# Mutating a minibinder against a glutaredoxin domain-containing protein

A phenylalanine sits in a loop of the target, just ahead of a helix rich in polar and charged side chains. The target is a glutaredoxin domain-containing protein from Candidatus Schekmanbacteria, and an 80-residue minibinder was modelled against this surface.

Target sequence: MNYDGILFLLRNDKKFCPNCEELRSIWLQNNLSKKIEIKHIDWEDRSEVIKALGEKGCPQFQILTDDKIPGIEVKEYNRNRYLTSVYDISLWWNKKYGAPVRASKE

Starting binder sequence: NLTEEEREEQKRAIYRFLVNFLKMFAKELKENATSREERKKIAKRHFKVFKRIVERAVKKGLLSEEQAEKFLEAFFKIAQ

Co-folded model of the target and the binder:
Amino acid sequence: MNYDGILFLLRNDKKFCPNCEELRSIWLQNNLSKKIEIKHIDWEDRSEVIKALGEKGCPQFQILTDDKIPGIEVKEYNRNRYLTSVYDISLWWNKKYGAPVRASKE
Amino acid sequence: NLTEEEREEQKRAIYRFLVNFLKMFAKELKENATSREERKKIAKRHFKVFKRIVERAVKKGLLSEEQAEKFLEAFFKIAQ
């Protein structure tokens, strides 16, 4: 399966992450499962996302395509391109797929 | 592009998602709200997200307005 990106979401075993759930809802509502893979991160074991993107936060979205979308500042770690805010991620999805954008940069 | 069957499965998936969101929200309040004031702060933050999810679902035709009202009422009952 050729994905356009990987969405790293916190598994909510011990902590509830509303931002993660907002992105999961957009992913579900807009049929992004064939375009974006979800990987679940345990609260207590962030090694997979740290190895990939250099940061332990969730949600994070790794871009696997060469797309450059104006107005979005893409972060880089070991040549991996990624986004860390719900606004930036939803805007990237909006420009690529027409999915809705969160109303603010928050 | 979706068949009628695929669209109906999407509606069921969103419904289950919203139910699960409420379950996780209730769990967080029970386990992590140390005071009435903290409970209100947590609820306000989560409501912003929950409301956006519900409104988007209605806009896409995946949730009826009547269902949305019931989900919002359920959220407020949990938040109290």

All structures and effects described here were predicted by computer, and none was confirmed by experiment.

In the starting model, the binder's first helix ran from the target's Leu28 and Gln29 to that phenylalanine, Phe16. Its second helix faced the target's Pro18, Glu22 and Asn30. Each candidate was made from the best binder so far, called the parent sequence.

## Glu4→Pro and Glu28→Phe

Within the binder, Glu4→Pro and Glu28→Phe together increased predicted affinity. Both lay in the first helix, where position 4 made no lasting target contact in either form. Glu28 had only grazed the target's Phe16, whereas Phe28 rested against it, and binder Arg56 gained contact with target Ile26. Pairing aromatic rings plausibly helped, although neither mutation was tested alone. Both were carried forward.

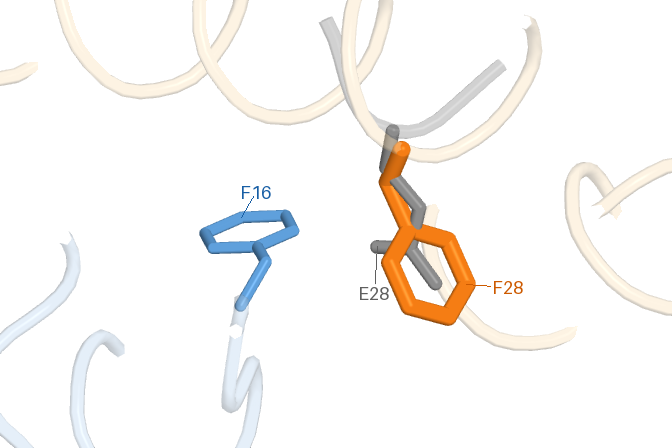
Glu28→Phe beside target Phe16, with the old side chain gray, the new one orange and the target blue. In every panel, a dashed line is a polar contact in that particular model; the text counts only contacts that most of the models share.

## Ile14→Arg and Arg56→Val

For Ile14→Arg with Arg56→Val, the computed binding verdict was strongly unfavorable. In the parent sequence, first-helix Ile14 lay against the target's Leu28 and Gln29. Second-helix Arg56 formed a salt bridge with target Glu22 and touched Ile26 and Pro100. The candidate could not be placed reliably, so its contacts were unknown and neither mutation could be singled out.

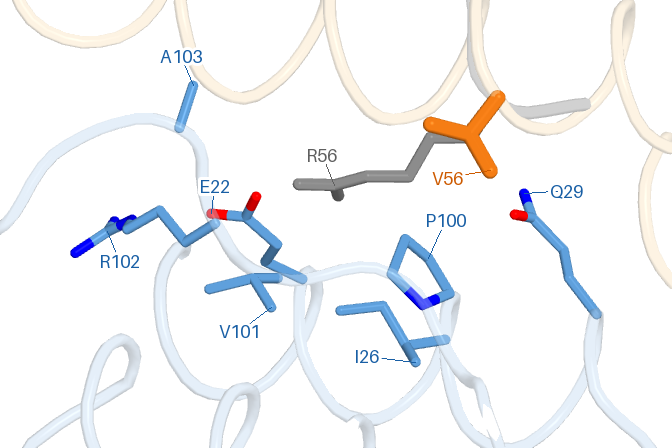
Arg56→Val overlaid on the parent pose, near target Glu22, Ile26 and Pro100.

## Arg56→His

Introduced alone, Arg56→His severely compromised predicted affinity. Histidine touched the target's Gln29 and Pro100 but lost the Glu22 salt bridge and the Ile26 contact. Being shorter than arginine and mostly uncharged, it was probably a poor partner for that acidic side chain.

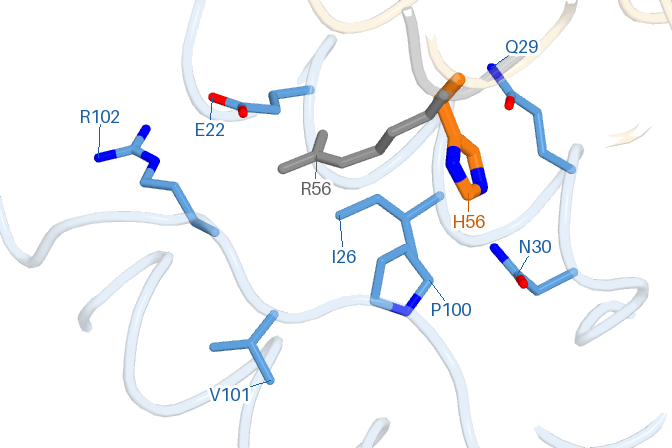
Arg56→His among target Glu22, Ile26, Gln29 and Pro100.

## Arg56→Lys

Compared with the parent sequence, Arg56→Lys produced far looser modelled binding. Lysine kept the positive charge and the contact with target Pro100, yet engaged neither Glu22 nor Ile26. Charge alone therefore seemed insufficient here, and arginine's longer reach and flat, hydrogen-bonding end group probably mattered.

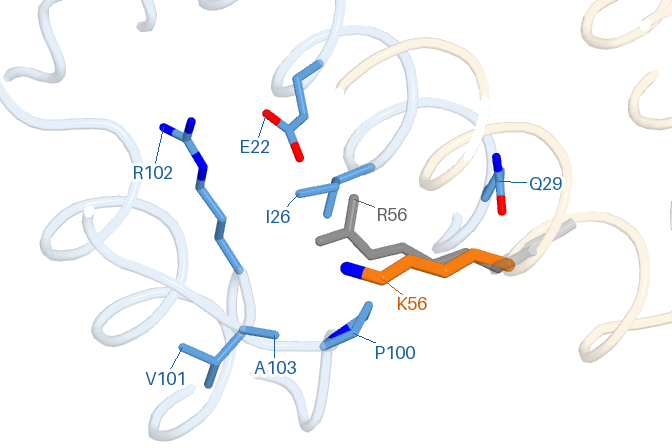
Arg56→Lys with target Glu22, Ile26 and Pro100.

## Lys60→Glu

Checked computationally, Lys60→Glu looked like a major downgrade. Lys60, in the second helix, had leaned on the target's Gln29 and hydrogen-bonded to Asn30. Glutamate held neither contact, and binder Gln10 lost its hydrogen bond to the backbone of target Leu28. A shorter side chain that accepts hydrogen bonds apparently could not replace a long donor.

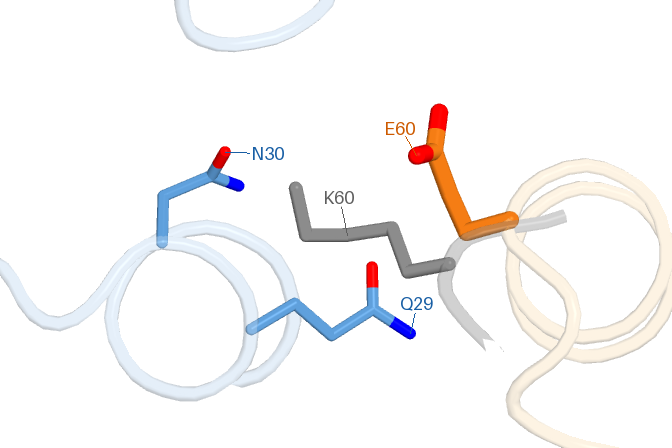
Lys60→Glu beside target Gln29 and Asn30.

## Lys60→Gln

The Lys60→Gln mutation sharply decreased the binder's predicted affinity. Glutamine still hydrogen-bonded to target Asn30, so that bond was not enough. Its packing against target Gln29 was missing, as were hydrogen bonds from binder Gln10 and Ile53 to the same region, suggesting that lysine helped seat this end of the interface.

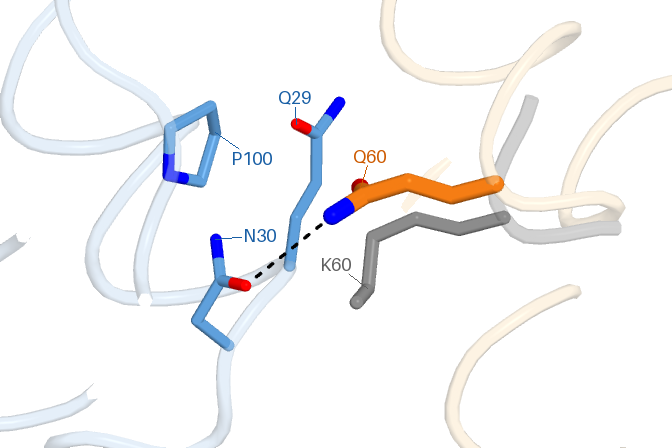
Lys60→Gln near target Gln29, Asn30 and Pro100.

## Ile14→Thr and Ala57→Val

The predicted verdict on Ile14→Thr with Ala57→Val was heavily unfavorable. The smaller, more polar Thr14 lost the target's Leu28 and scarcely reached Gln29, while Val57, in the second helix, met Gln29 more fully than alanine had. Binder Gln10 and Ile53 again lost hydrogen bonds. Either reduced nonpolar cover or crowding by valine could have been responsible.

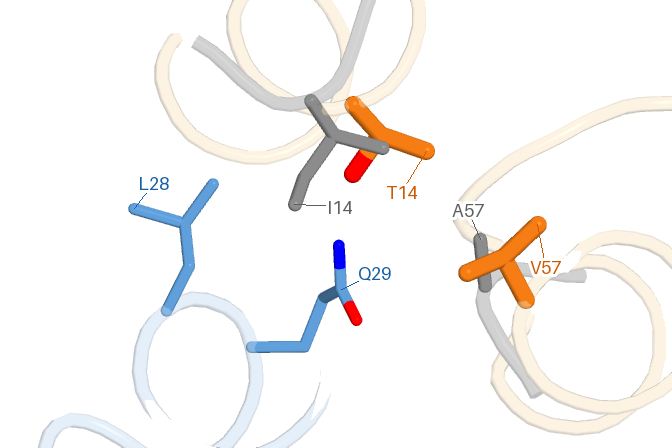
Ile14→Thr and Ala57→Val around target Leu28 and Gln29.

## Arg56→Leu

Placed in the binder, Arg56→Leu left computed affinity badly compromised. No trustworthy arrangement of the complex emerged. Leucine offers nonpolar bulk but cannot form a salt bridge, which fitted the idea that this position needed to engage target Glu22.

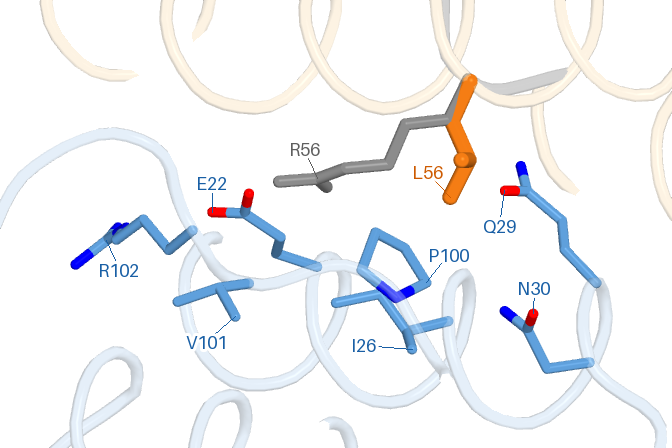
Arg56→Leu overlaid on the parent pose, near target Glu22, Ile26 and Pro100.

## Phe17→Leu

Relative to the parent sequence, Phe17→Leu produced tighter predicted binding. The first-helix phenylalanine had spanned the target's Glu21, Arg24, Ser25 and Leu28, whereas leucine touched only Arg24 and Ser25.

Elsewhere, binder Asn20 gained a hydrogen bond to the backbone of target Asn12, and binder Phe21 and Phe25 reached target Pro18 and Phe16, respectively. Binder Lys60 stopped packing against target Gln29, so that contact was dispensable here. The smaller side chain may have let the helix settle against the target's loop. Leu17 was carried forward.

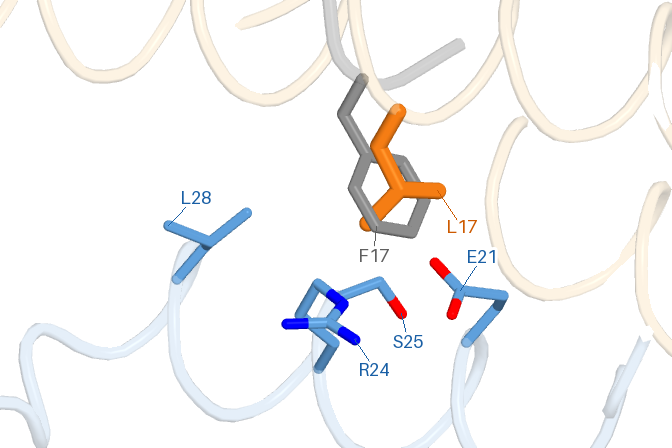
Phe17→Leu facing target Glu21, Arg24, Ser25 and Leu28.

## Phe21→Leu

In silico, Phe21→Leu looked like a steep downgrade. One helical turn beyond Leu17, Phe21 had covered the target's Phe16, Pro18 and Glu21. The leucine candidate gave no dependable pose, leaving no new contacts to explain the size of the drop.

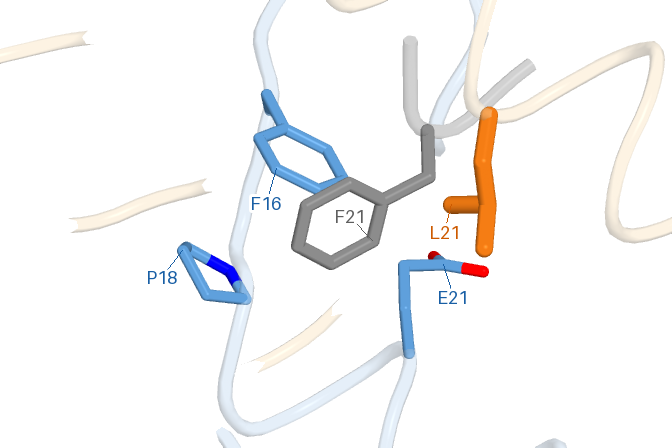
Phe21→Leu with target Phe16, Pro18 and Glu21.

## His46→Thr and Val49→Ile

Together, His46→Thr and Val49→Ile increased the binder's predicted affinity. Both sat in the second helix. Thr46 kept contact with target Phe16 but gave up Pro18, while Ile49 retained valine's target partners, Pro18 and Glu22. Isoleucine's extra carbon may have filled that space better, though the mutations were not separated. Both joined the parent sequence.

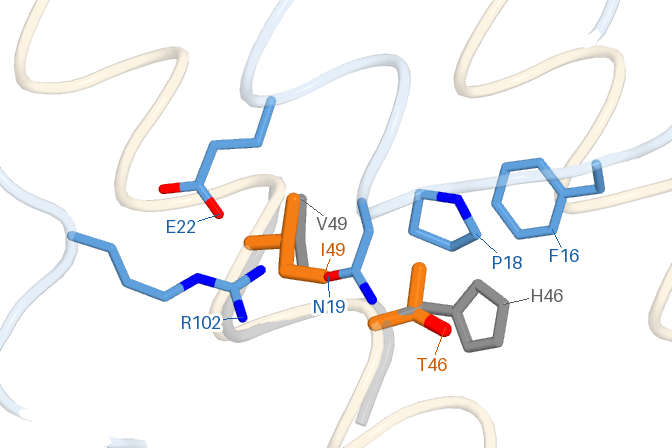
His46→Thr and Val49→Ile near target Phe16, Pro18 and Glu22.

## Thr46→Asp and Leu62→Met

For Thr46→Asp with Leu62→Met, the modelled binding verdict was neutral. Asp46 still touched target Phe16, and Met62, in a binder loop, lay against target Gln29 as leucine had. Binder Lys48 gained a salt bridge with target Glu106, while binder Gln10 lost its bond to the backbone of target Gln29. These shifts may have offset each other, and neither mutation was kept.

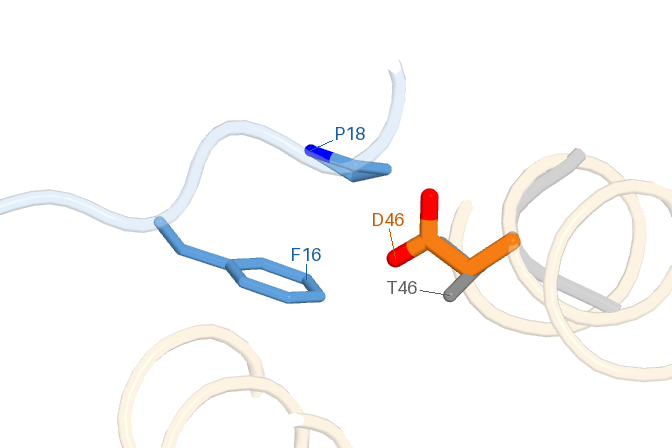
Thr46→Asp beside target Phe16 and Pro18.

## Thr46→Ala

With Thr46→Ala introduced, predicted affinity was essentially conserved. Even alanine reached target Phe16, suggesting that threonine's hydroxyl and branching contributed little. The parent sequence retained Thr46.

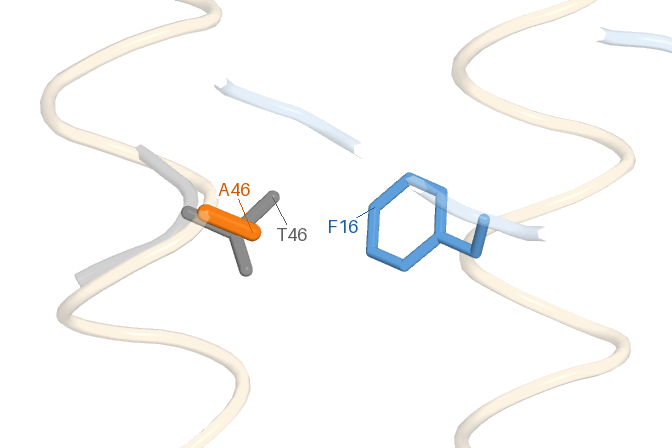
Thr46→Ala beside target Phe16.

## Phe21→Tyr

Against the parent sequence, Phe21→Tyr produced roughly equivalent computed binding. Tyrosine preserved the ring and its contacts with target Phe16, Pro18 and Glu21, while its hydroxyl found no new partner. It was not adopted.

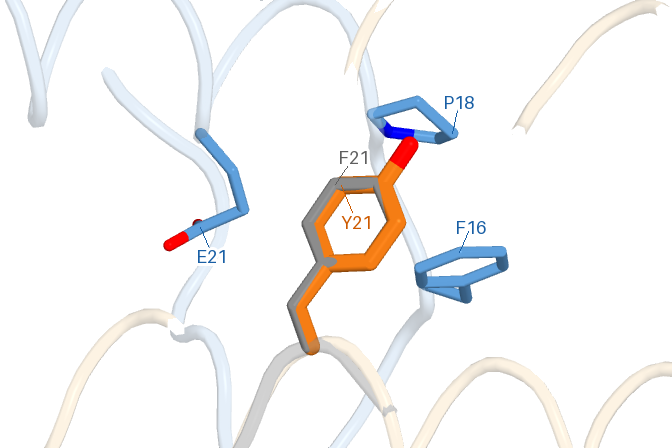
Phe21→Tyr among target Phe16, Pro18 and Glu21.

## Leu17→Met and Phe21→Thr

When modelled, Leu17→Met with Phe21→Thr looked like a downgrade. Met17 kept the contacts with target Arg24 and Ser25, but Thr21 only brushed Phe16 and Glu21. Binder Asn20 lost its bond to target Asn12, and binder Arg56 lost contact with target Ile26. Thinner packing at position 21 was a possible cause, but methionine's share remained unknown.

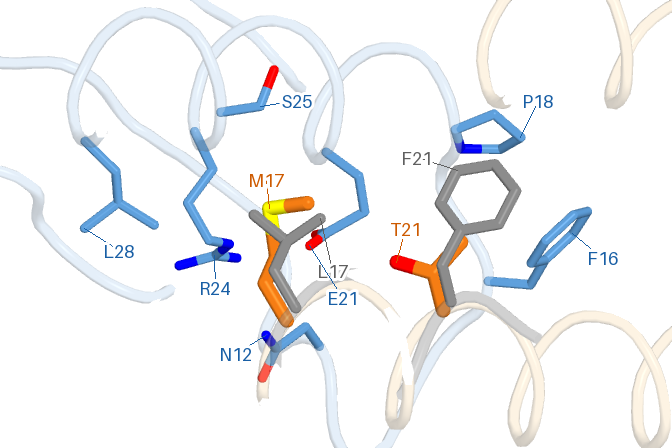
Leu17→Met and Phe21→Thr facing target Phe16, Glu21, Arg24 and Ser25.

## Phe21→Asp

Within the binder, Phe21→Asp did not appreciably alter predicted affinity. Aspartate lost the target's Phe16 and Pro18 and put a negative charge beside its Glu21, changes that would usually be costly. Binder Ile49 and Ile53 gained contacts with target Asn19 and Glu21, respectively, perhaps compensating. The contacts did not explain why aspartate was tolerated when leucine, tried in an earlier parent sequence, was not. Phe21 stayed.

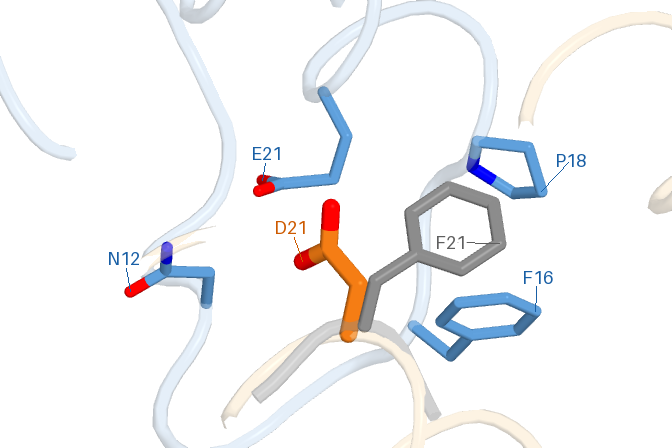
Phe21→Asp near target Phe16, Pro18 and Glu21.

## Ile14→Lys

For Ile14→Lys, the predicted binding verdict was unfavorable. Lysine formed hydrogen bonds with the target's Ser25 and Gln29 but abandoned Leu28. The backbone bond from binder Ile53 to target Gln29 gave way to one from binder Arg56, which lost contact with target Ile26. Polar groups must shed water to pair up, so the new bonds may not have repaid the lost nonpolar packing.

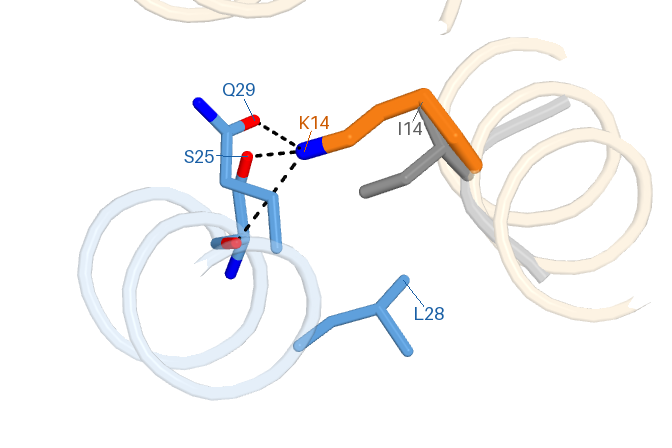
Ile14→Lys beside target Ser25, Leu28 and Gln29.

## The resulting binder

The best design came from the His46→Thr and Val49→Ile candidate, which also carried Glu4→Pro, Glu28→Phe and Phe17→Leu. Its interface was modelled with confidence, and its predicted binding was far better than that of the starting design.

Final binder sequence: NLTPEEREEQKRAIYRLLVNFLKMFAKFLKENATSREERKKIAKRTFKIFKRIVERAVKKGLLSEEQAEKFLEAFFKIAQ

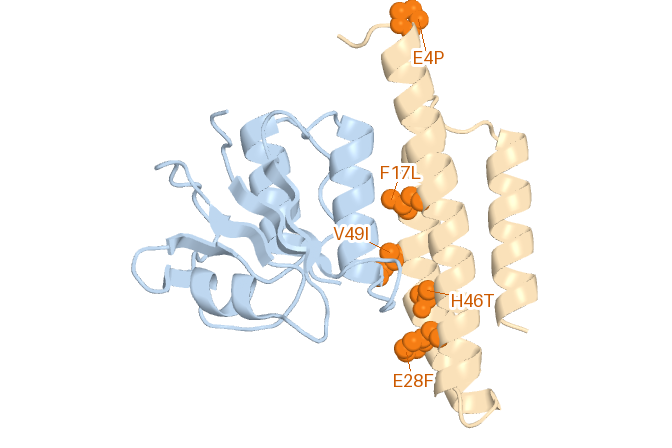
The final complex, with the target pale blue, the binder pale orange and the mutated side chains as orange spheres.

## What this target wants from a binder

The predictions favored arginine at binder position 56, bridging to target Glu22, and lysine at 60, bonding to target Asn30. Every replacement tried was very costly, even a chemically similar one. They also favored isoleucine at 14, against target Leu28 and Gln29, and argued against polar or charged residues there.

Around target Phe16 and Pro18, the preferred binder offered nonpolar side chains, including Phe28 and Ile49, although each arrived with another mutation. Leucine suited position 17 better than phenylalanine despite touching less of the target, and position 46 accepted several small residues. Position 21 followed no simple rule: phenylalanine, tyrosine and aspartate fared alike, while the predictions advised against leucine, and against threonine paired with Met17.